Side-chain substitutions in a minibinder against an acylphosphatase

The target was an acylphosphatase from Planctomycetota.

Target sequence: MVNSKLEKTAKHIIFIGRVQGIGFRFTALNIANRCQLTGLVRNLSDGSVEMIANGYPDDIDDCVRDIKESFAGYIRETRIEEITPKTEYKDFKITF

Starting minibinder: MRRLTAREARRIFRRSLRAIYAEIRRNGLEGDPEARKELRDLTRDFLEFMKDLGEDEGEDDEAALAA

This is the structural model for those sequences.
């Protein structure tokens, strides 16, 4: 493998702000599908939104950027952590 | 390669709603405030997404949504 863009990874992402009840999870799902990602998105009890995204690093970065652009002014903080990819994600889902 | 159509978004919403209702019934949570909030929030997320999708679709082509 000559290019790290060809290695799939996973990221655990927390969007913090006024992010619940504004269409966030469905928009995130739409963007994640366009970026060919698998994983999940869900609301957390503290008011934030959690996303697990599996895919190529550039695709994950593009997805996060597009989400932040779509919800500019609503997201106050985004926390991102690399995690071990799970091979069992077959699609991108909204979960609870 | 997949883009959500209005039809796919509705299907996902119905499936998610059905799954939440099933969990609520299984656990006896029909009156629980947090369960009610989740149902409300999922519905608001869907409706806000559909509004946004309609704005973009209004410029592109309604026929692309009829698939």
């Amino acid at each position: 493998m000559v290019n790290s863009k060809l290695e799939k990874t996973a990221k655990h992402i927390i969007f913090i702000g006024r992010v619940q009840g504004i269409g966030f999870r469905f928009t995130a799902l739409n963007i994640a599908n366009r970026c060919q990602l698998t994983g999940l998105v869900r609301n957390l009890s503290d008011g934030s939104v959690e996303m697990i995204a599996n895919g190529y690093p550039d695709d994950i970065d593009d997805c996060v950027r597009d989400i932040k652009e779509s919800f500019a002014g609503y997201i106050r903080e985004t926390r991102i952590e690399e995690i071990t990819p799970k091979t069992e994600y077959k699609d991108f889902k909204i979960t609870f | 390669m997949r883009r959500l159509t209005a039809r796919e978004a509705r299907r996902i919403f119905r499936r998610s709603l059905r799954a939440i209702y099933a969990e609520i019934r299984r656990n006896g949570l029909e009156g629980d405030p947090e369960a009610r909030k989740e149902l409300r929030d999922l519905t608001r997320d869907f409706l806000e997404f559909m509004k946004d999708l309609g704005e973009d679709e209004g410029e592109d082509d309604e026929a692309a949504l009829a698939a």

All structures and effects on binding were computed rather than measured.

The first variant combined D41L and E48V in the binder's second helix. D41 had grazed target Q20, R25 and N43, while E48 lay against target I22. In simulations, the variant was predicted to bind far more favorably than the starting binder, and it became the working design. L41 packed against target Q20, and V48 against target I22 and G23. Nonpolar side chains probably cost less to bury here than carboxylates, though the two contributions were not separated.

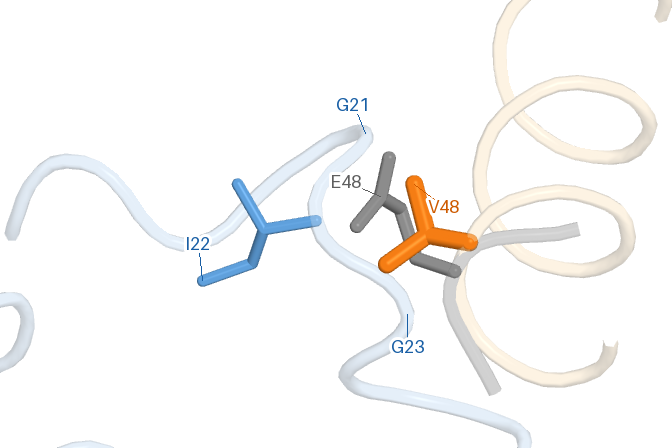
E48V beside target G21, I22 and G23, with the old side chain gray, the new one orange and target residues blue. Here and below, any dashes link polar atoms that lie close in one sampled model; the text counts only contacts that most of the models share.

E38Q and D45A changed two more acids in that helix. Both had formed salt bridges with target R25. E38 also touched target F96, while D45 hydrogen-bonded to the backbone of target G21, I22 and G23 and packed against G23 and F26. The predicted verdict was strongly unfavorable, and no reliable pose emerged. Removing both partners of the arginine was a plausible cause.

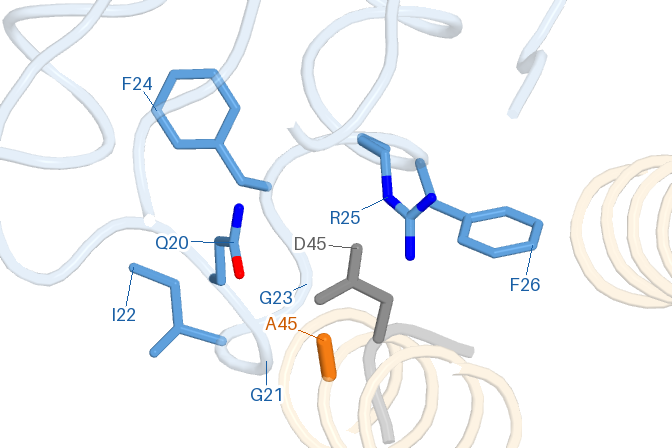
D45A overlaid on the earlier pose, near target Q20 through F26.

E38L altered only the glutamate that touched target R25 and F96. Its modelled association was heavily disfavored relative to the working design, and its placement was uncertain. Leucine could in principle cover an aromatic ring but cannot pair with arginine, suggesting that the charge mattered.

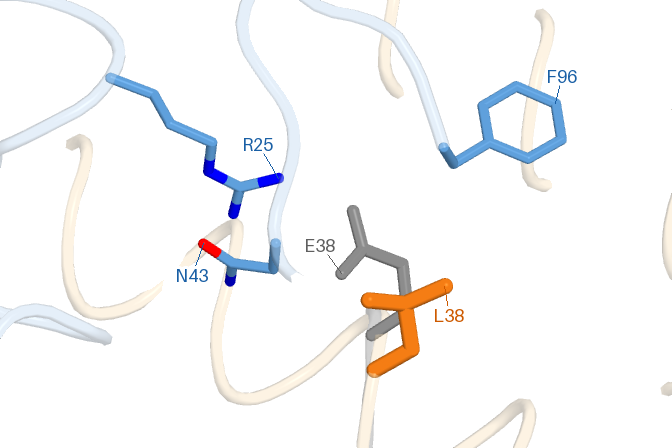
E38L overlaid on the earlier pose, near target R25, N43 and F96.

D45Y and F49Y replaced the aspartate at the target's glycine-containing loop and a phenylalanine resting on target F26 and T27. The mutant looked like a large step backward in the predictions, with no dependable binding geometry. Tyrosine at 45 probably crowded the loop while forfeiting the charge, and the effect of F49Y remained unknown.

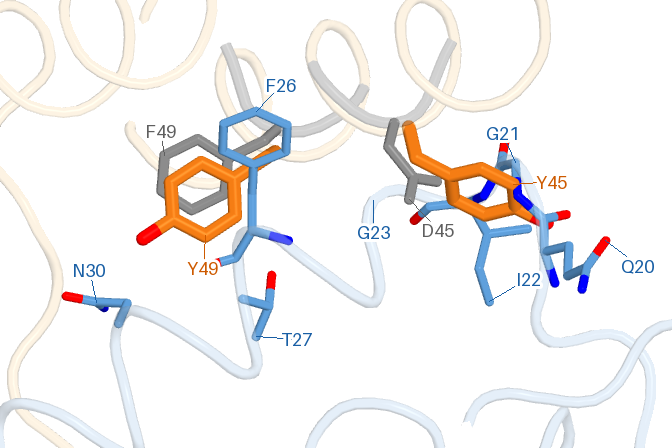
D45Y and F49Y overlaid on the earlier pose, near target G21, G23, F26 and T27.

D45Y was also combined with M1D and R44T. Binder M1, in the N-terminal loop, had touched target I31, R34 and D66, and binder R44 lay against target G21. Introducing the three brought a steep decline in computed binding and left the pose unresolved. The shared D45Y was the natural suspect, although its companions could have contributed.

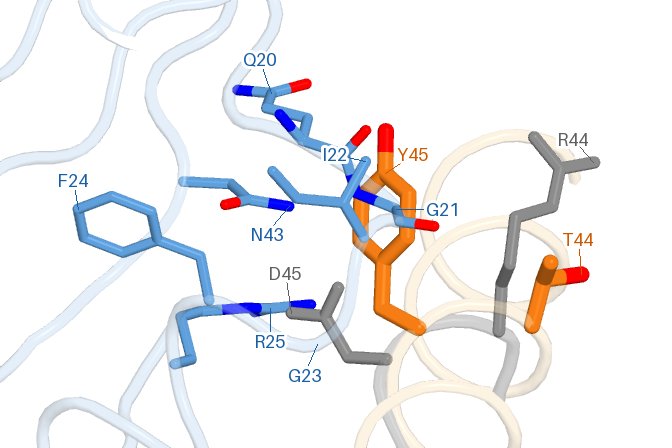
D45Y and R44T overlaid on the earlier pose, near target Q20 through R25.

A9V enlarged a first-helix residue that skimmed target F26, and L41V shortened the leucine on target Q20. The variant was computed to bind far less favorably than the working design and could not be placed with confidence. Valine branches close to the backbone and favors helices less than alanine or leucine, so either mutation might have disturbed the fit.

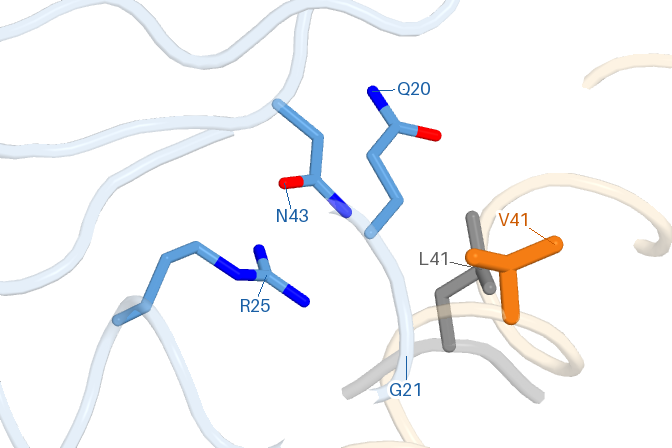
L41V overlaid on the earlier pose, near target Q20, G21, R25 and N43.

M1F and R2D changed the binder's N-terminus. M1 had lain against target I31, R34 and D66, while R2 touched target R34 and made a backbone hydrogen bond with target N30. The computed verdict was about neutral, and the working design was retained. F1 found no lasting contact, and D2 only brushed target N30 and R34, suggesting that the original contacts contributed little.

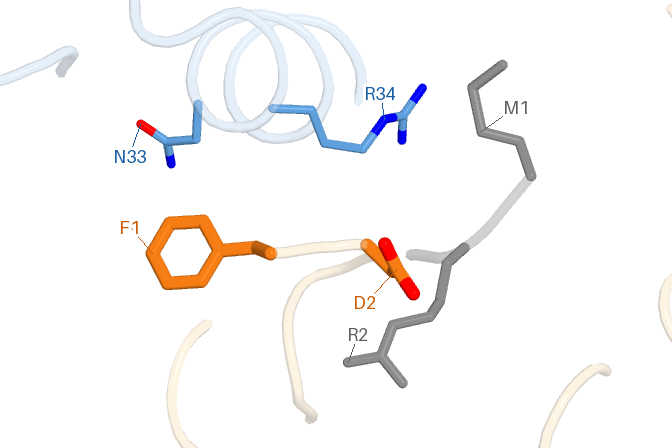
M1F and R2D near target N33 and R34, with the old binder overlaid on the new pose.

F13R replaced a first-helix ring on target F26, while D45E lengthened the acid at the target loop. Predicted association was strongly disfavored relative to the working design, and no trustworthy pose was found. Arginine may have suited the aromatic contact poorly, or the extra methylene may have displaced the carboxylate from its backbone partners.

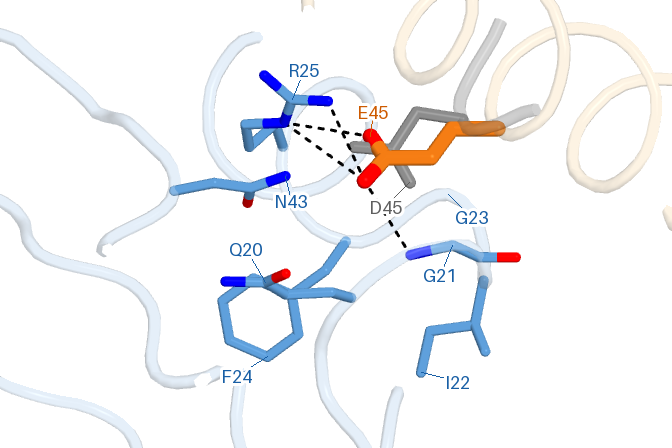
D45E near target Q20 through R25 and N43.

I12V and S16A both lay in the first helix, where I12 packed against target F26 and L29 and S16 hardly reached target I94. The mutant looked like an improvement in the model and became the working design. V12 kept both contacts and A16 settled against target I94, although binder M1 left target I31. Alanine plausibly suited both the helix and its nonpolar neighbor better than serine, but it was not tested alone.

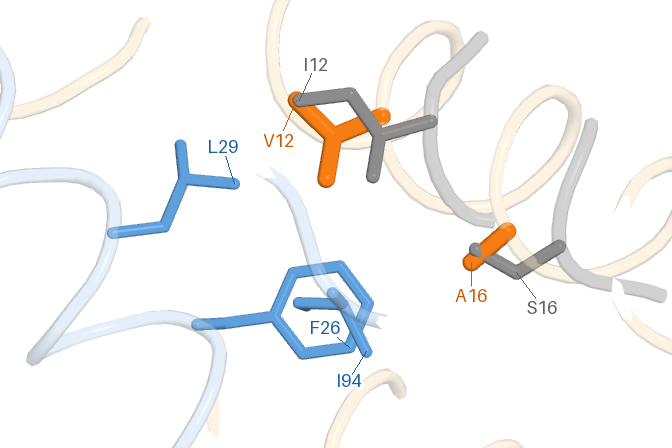
I12V and S16A beside target F26, L29 and I94.

R3Y changed a binder loop residue in light contact with target N30 and R34, and F13L replaced the ring on target F26. Introducing them sharply reduced predicted binding, leaving no credible pose. A need for aromatic packing at 13 would fit both this variant and the one with F13R, though each carried a second mutation.

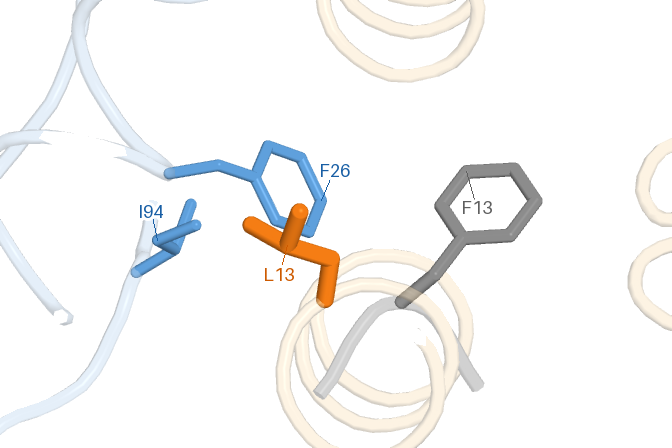
F13L overlaid on the earlier pose, near target F26 and I94.

E23L replaced a first-helix glutamate lying against target F96. In simulations, the variant was predicted to bind far less favorably than the working design, and its position was uncertain. The known contact did not explain this, since leucine would ordinarily suit an aromatic neighbor.

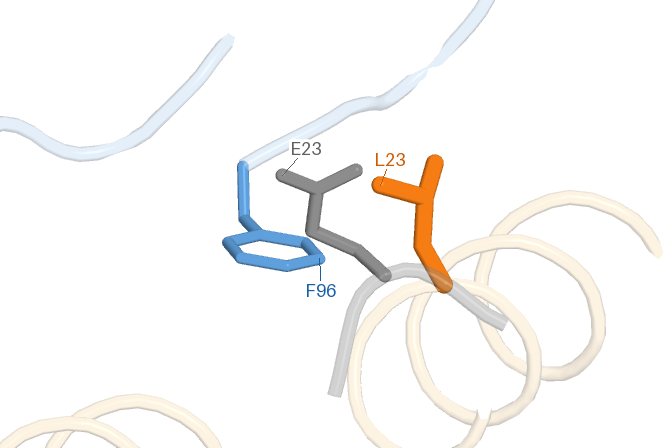
E23L overlaid on the earlier pose, near target F96.

D45Q changed only the aspartate that engaged the target's G21 to G23 backbone, R25 and F26. The modelled verdict was strongly unfavorable, again without a reliable pose. Together with the alanine, tyrosine and glutamate variants, this suggested that the site needed both negative charge and short reach. Such a carboxylate can accept hydrogen bonds from successive backbone amides while pairing with arginine.

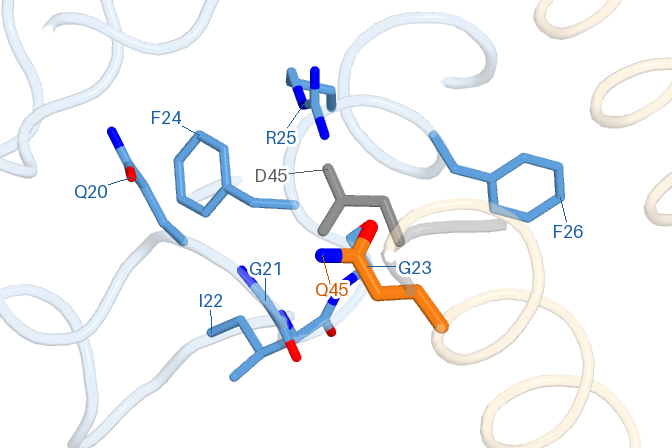
D45Q near target Q20 through F26.

R2K, E23Y and E38A came together. Binder R2 then had a backbone hydrogen bond with target R34, E23 and E38 both touched target F96, and E38 paired with target R25. Computed association was heavily disfavored relative to the working design, and the geometry remained undetermined. Either glutamate substitution might have sufficed, given the earlier single mutations.

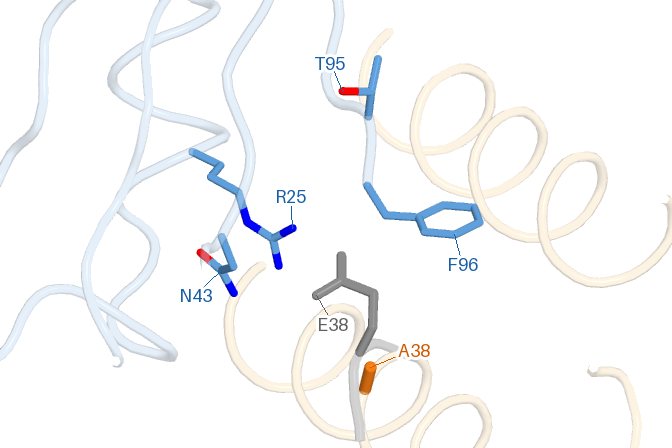
E38A overlaid on the earlier pose, near target R25, N43, T95 and F96.

E38Q, tried alone, preserved the size of the residue against target R25 and F96 while removing its charge. It looked like a large step backward in the predictions. Q38 lost both contacts and only grazed target N43, and binder R2 lost its hydrogen bond with target R34. As with leucine and alanine, the missing salt bridge was the likeliest explanation.

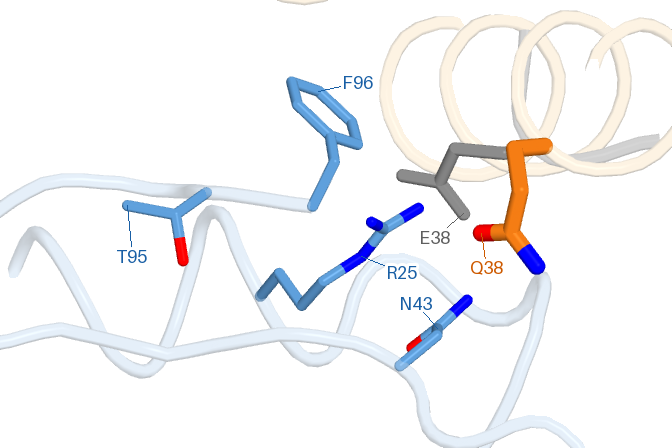
E38Q near target R25, N43, T95 and F96.

M1R, R3P and R44S changed two binder loop positions and one in the second helix. M1 had rested on target R34, R3 had brushed target N30 and R34, and R44 lay against target G21. Introducing them improved predicted binding, and all three entered the working design. R1 and P3 made only glancing contacts, and R2 lost its hydrogen bond with target R34. S44 stayed against target G21 and gained a hydrogen bond to its backbone, a plausible but unisolated source of the gain.

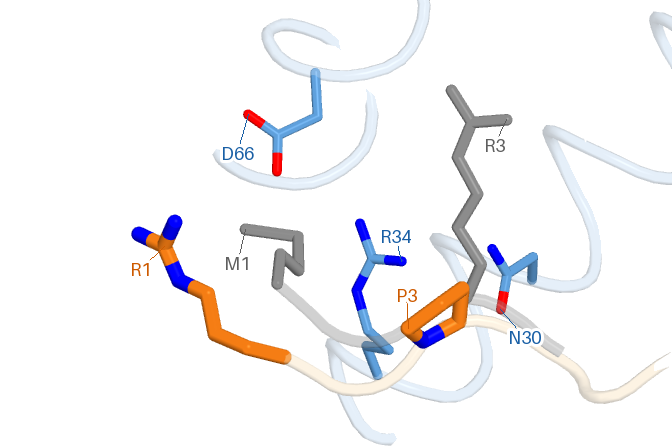
M1R and R3P near target N30, R34 and D66.

I20L exchanged isomers at a first-helix position packed against target F96. The variant was predicted to bind more favorably than the working design and replaced it. L20 touched the same residue, so the contacts alone gave no explanation. Leucine's shape or stronger helical preference may have helped.

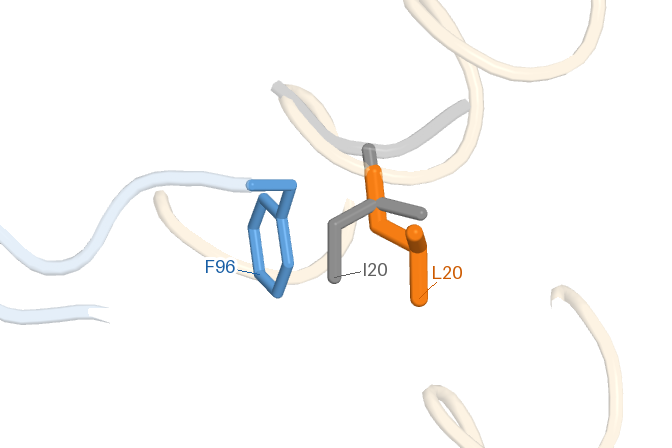
I20L beside target F96.

L42Y enlarged a second-helix residue touching target F26 and F96. The predicted verdict was strongly unfavorable, and leucine was retained. Y42 kept both contacts and also reached target I94, but its bulk or hydroxyl probably fitted this nonpolar patch poorly. Wider contact did not ensure a better fit.

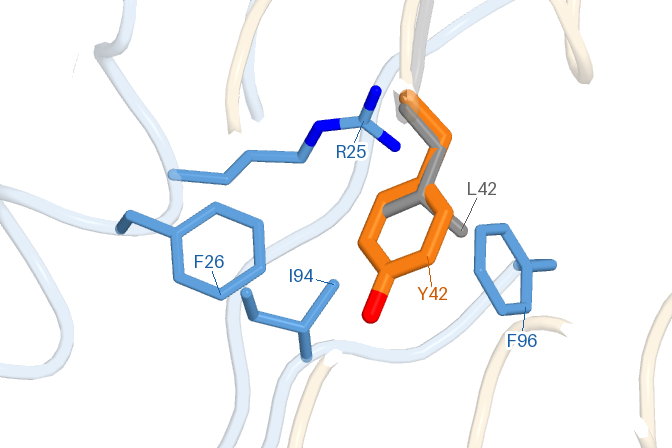
L42Y near target R25, F26, I94 and F96.

The best design overall carried M1R, R3P, I12V, S16A, I20L, D41L, R44S and E48V. It was predicted to bind far better than the starting binder, with a confidently modelled interface.

Final sequence: RRPLTAREARRVFRRALRALYAEIRRNGLEGDPEARKELRLLTSDFLVFMKDLGEDEGEDDEAALAA

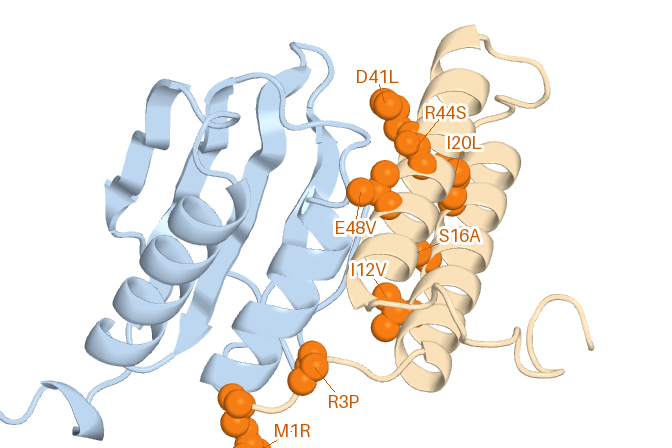
The final complex, with the target pale blue, the binder pale orange and side chains differing from the start as orange spheres.

The predictions favored two acids facing target R25: binder E38, and binder D45, which also engaged the backbone of target G21 through F24. Along that loop they favored a design with nonpolar L41 and V48 and a small, hydrogen-bonding S44. Target F26 was covered by binder V12, F13, L42, F46 and F49, while small A16 and aliphatic L20 met the patch formed by target I94 and F96. Binder L4 held target L29 and N30, and the residues preceding it appeared more tolerant. The predictions argued against neutralizing either acid, placing leucine at binder position 23 or placing tyrosine at 42. Less conclusively, they discouraged lengthening D45 or removing the ring of F13.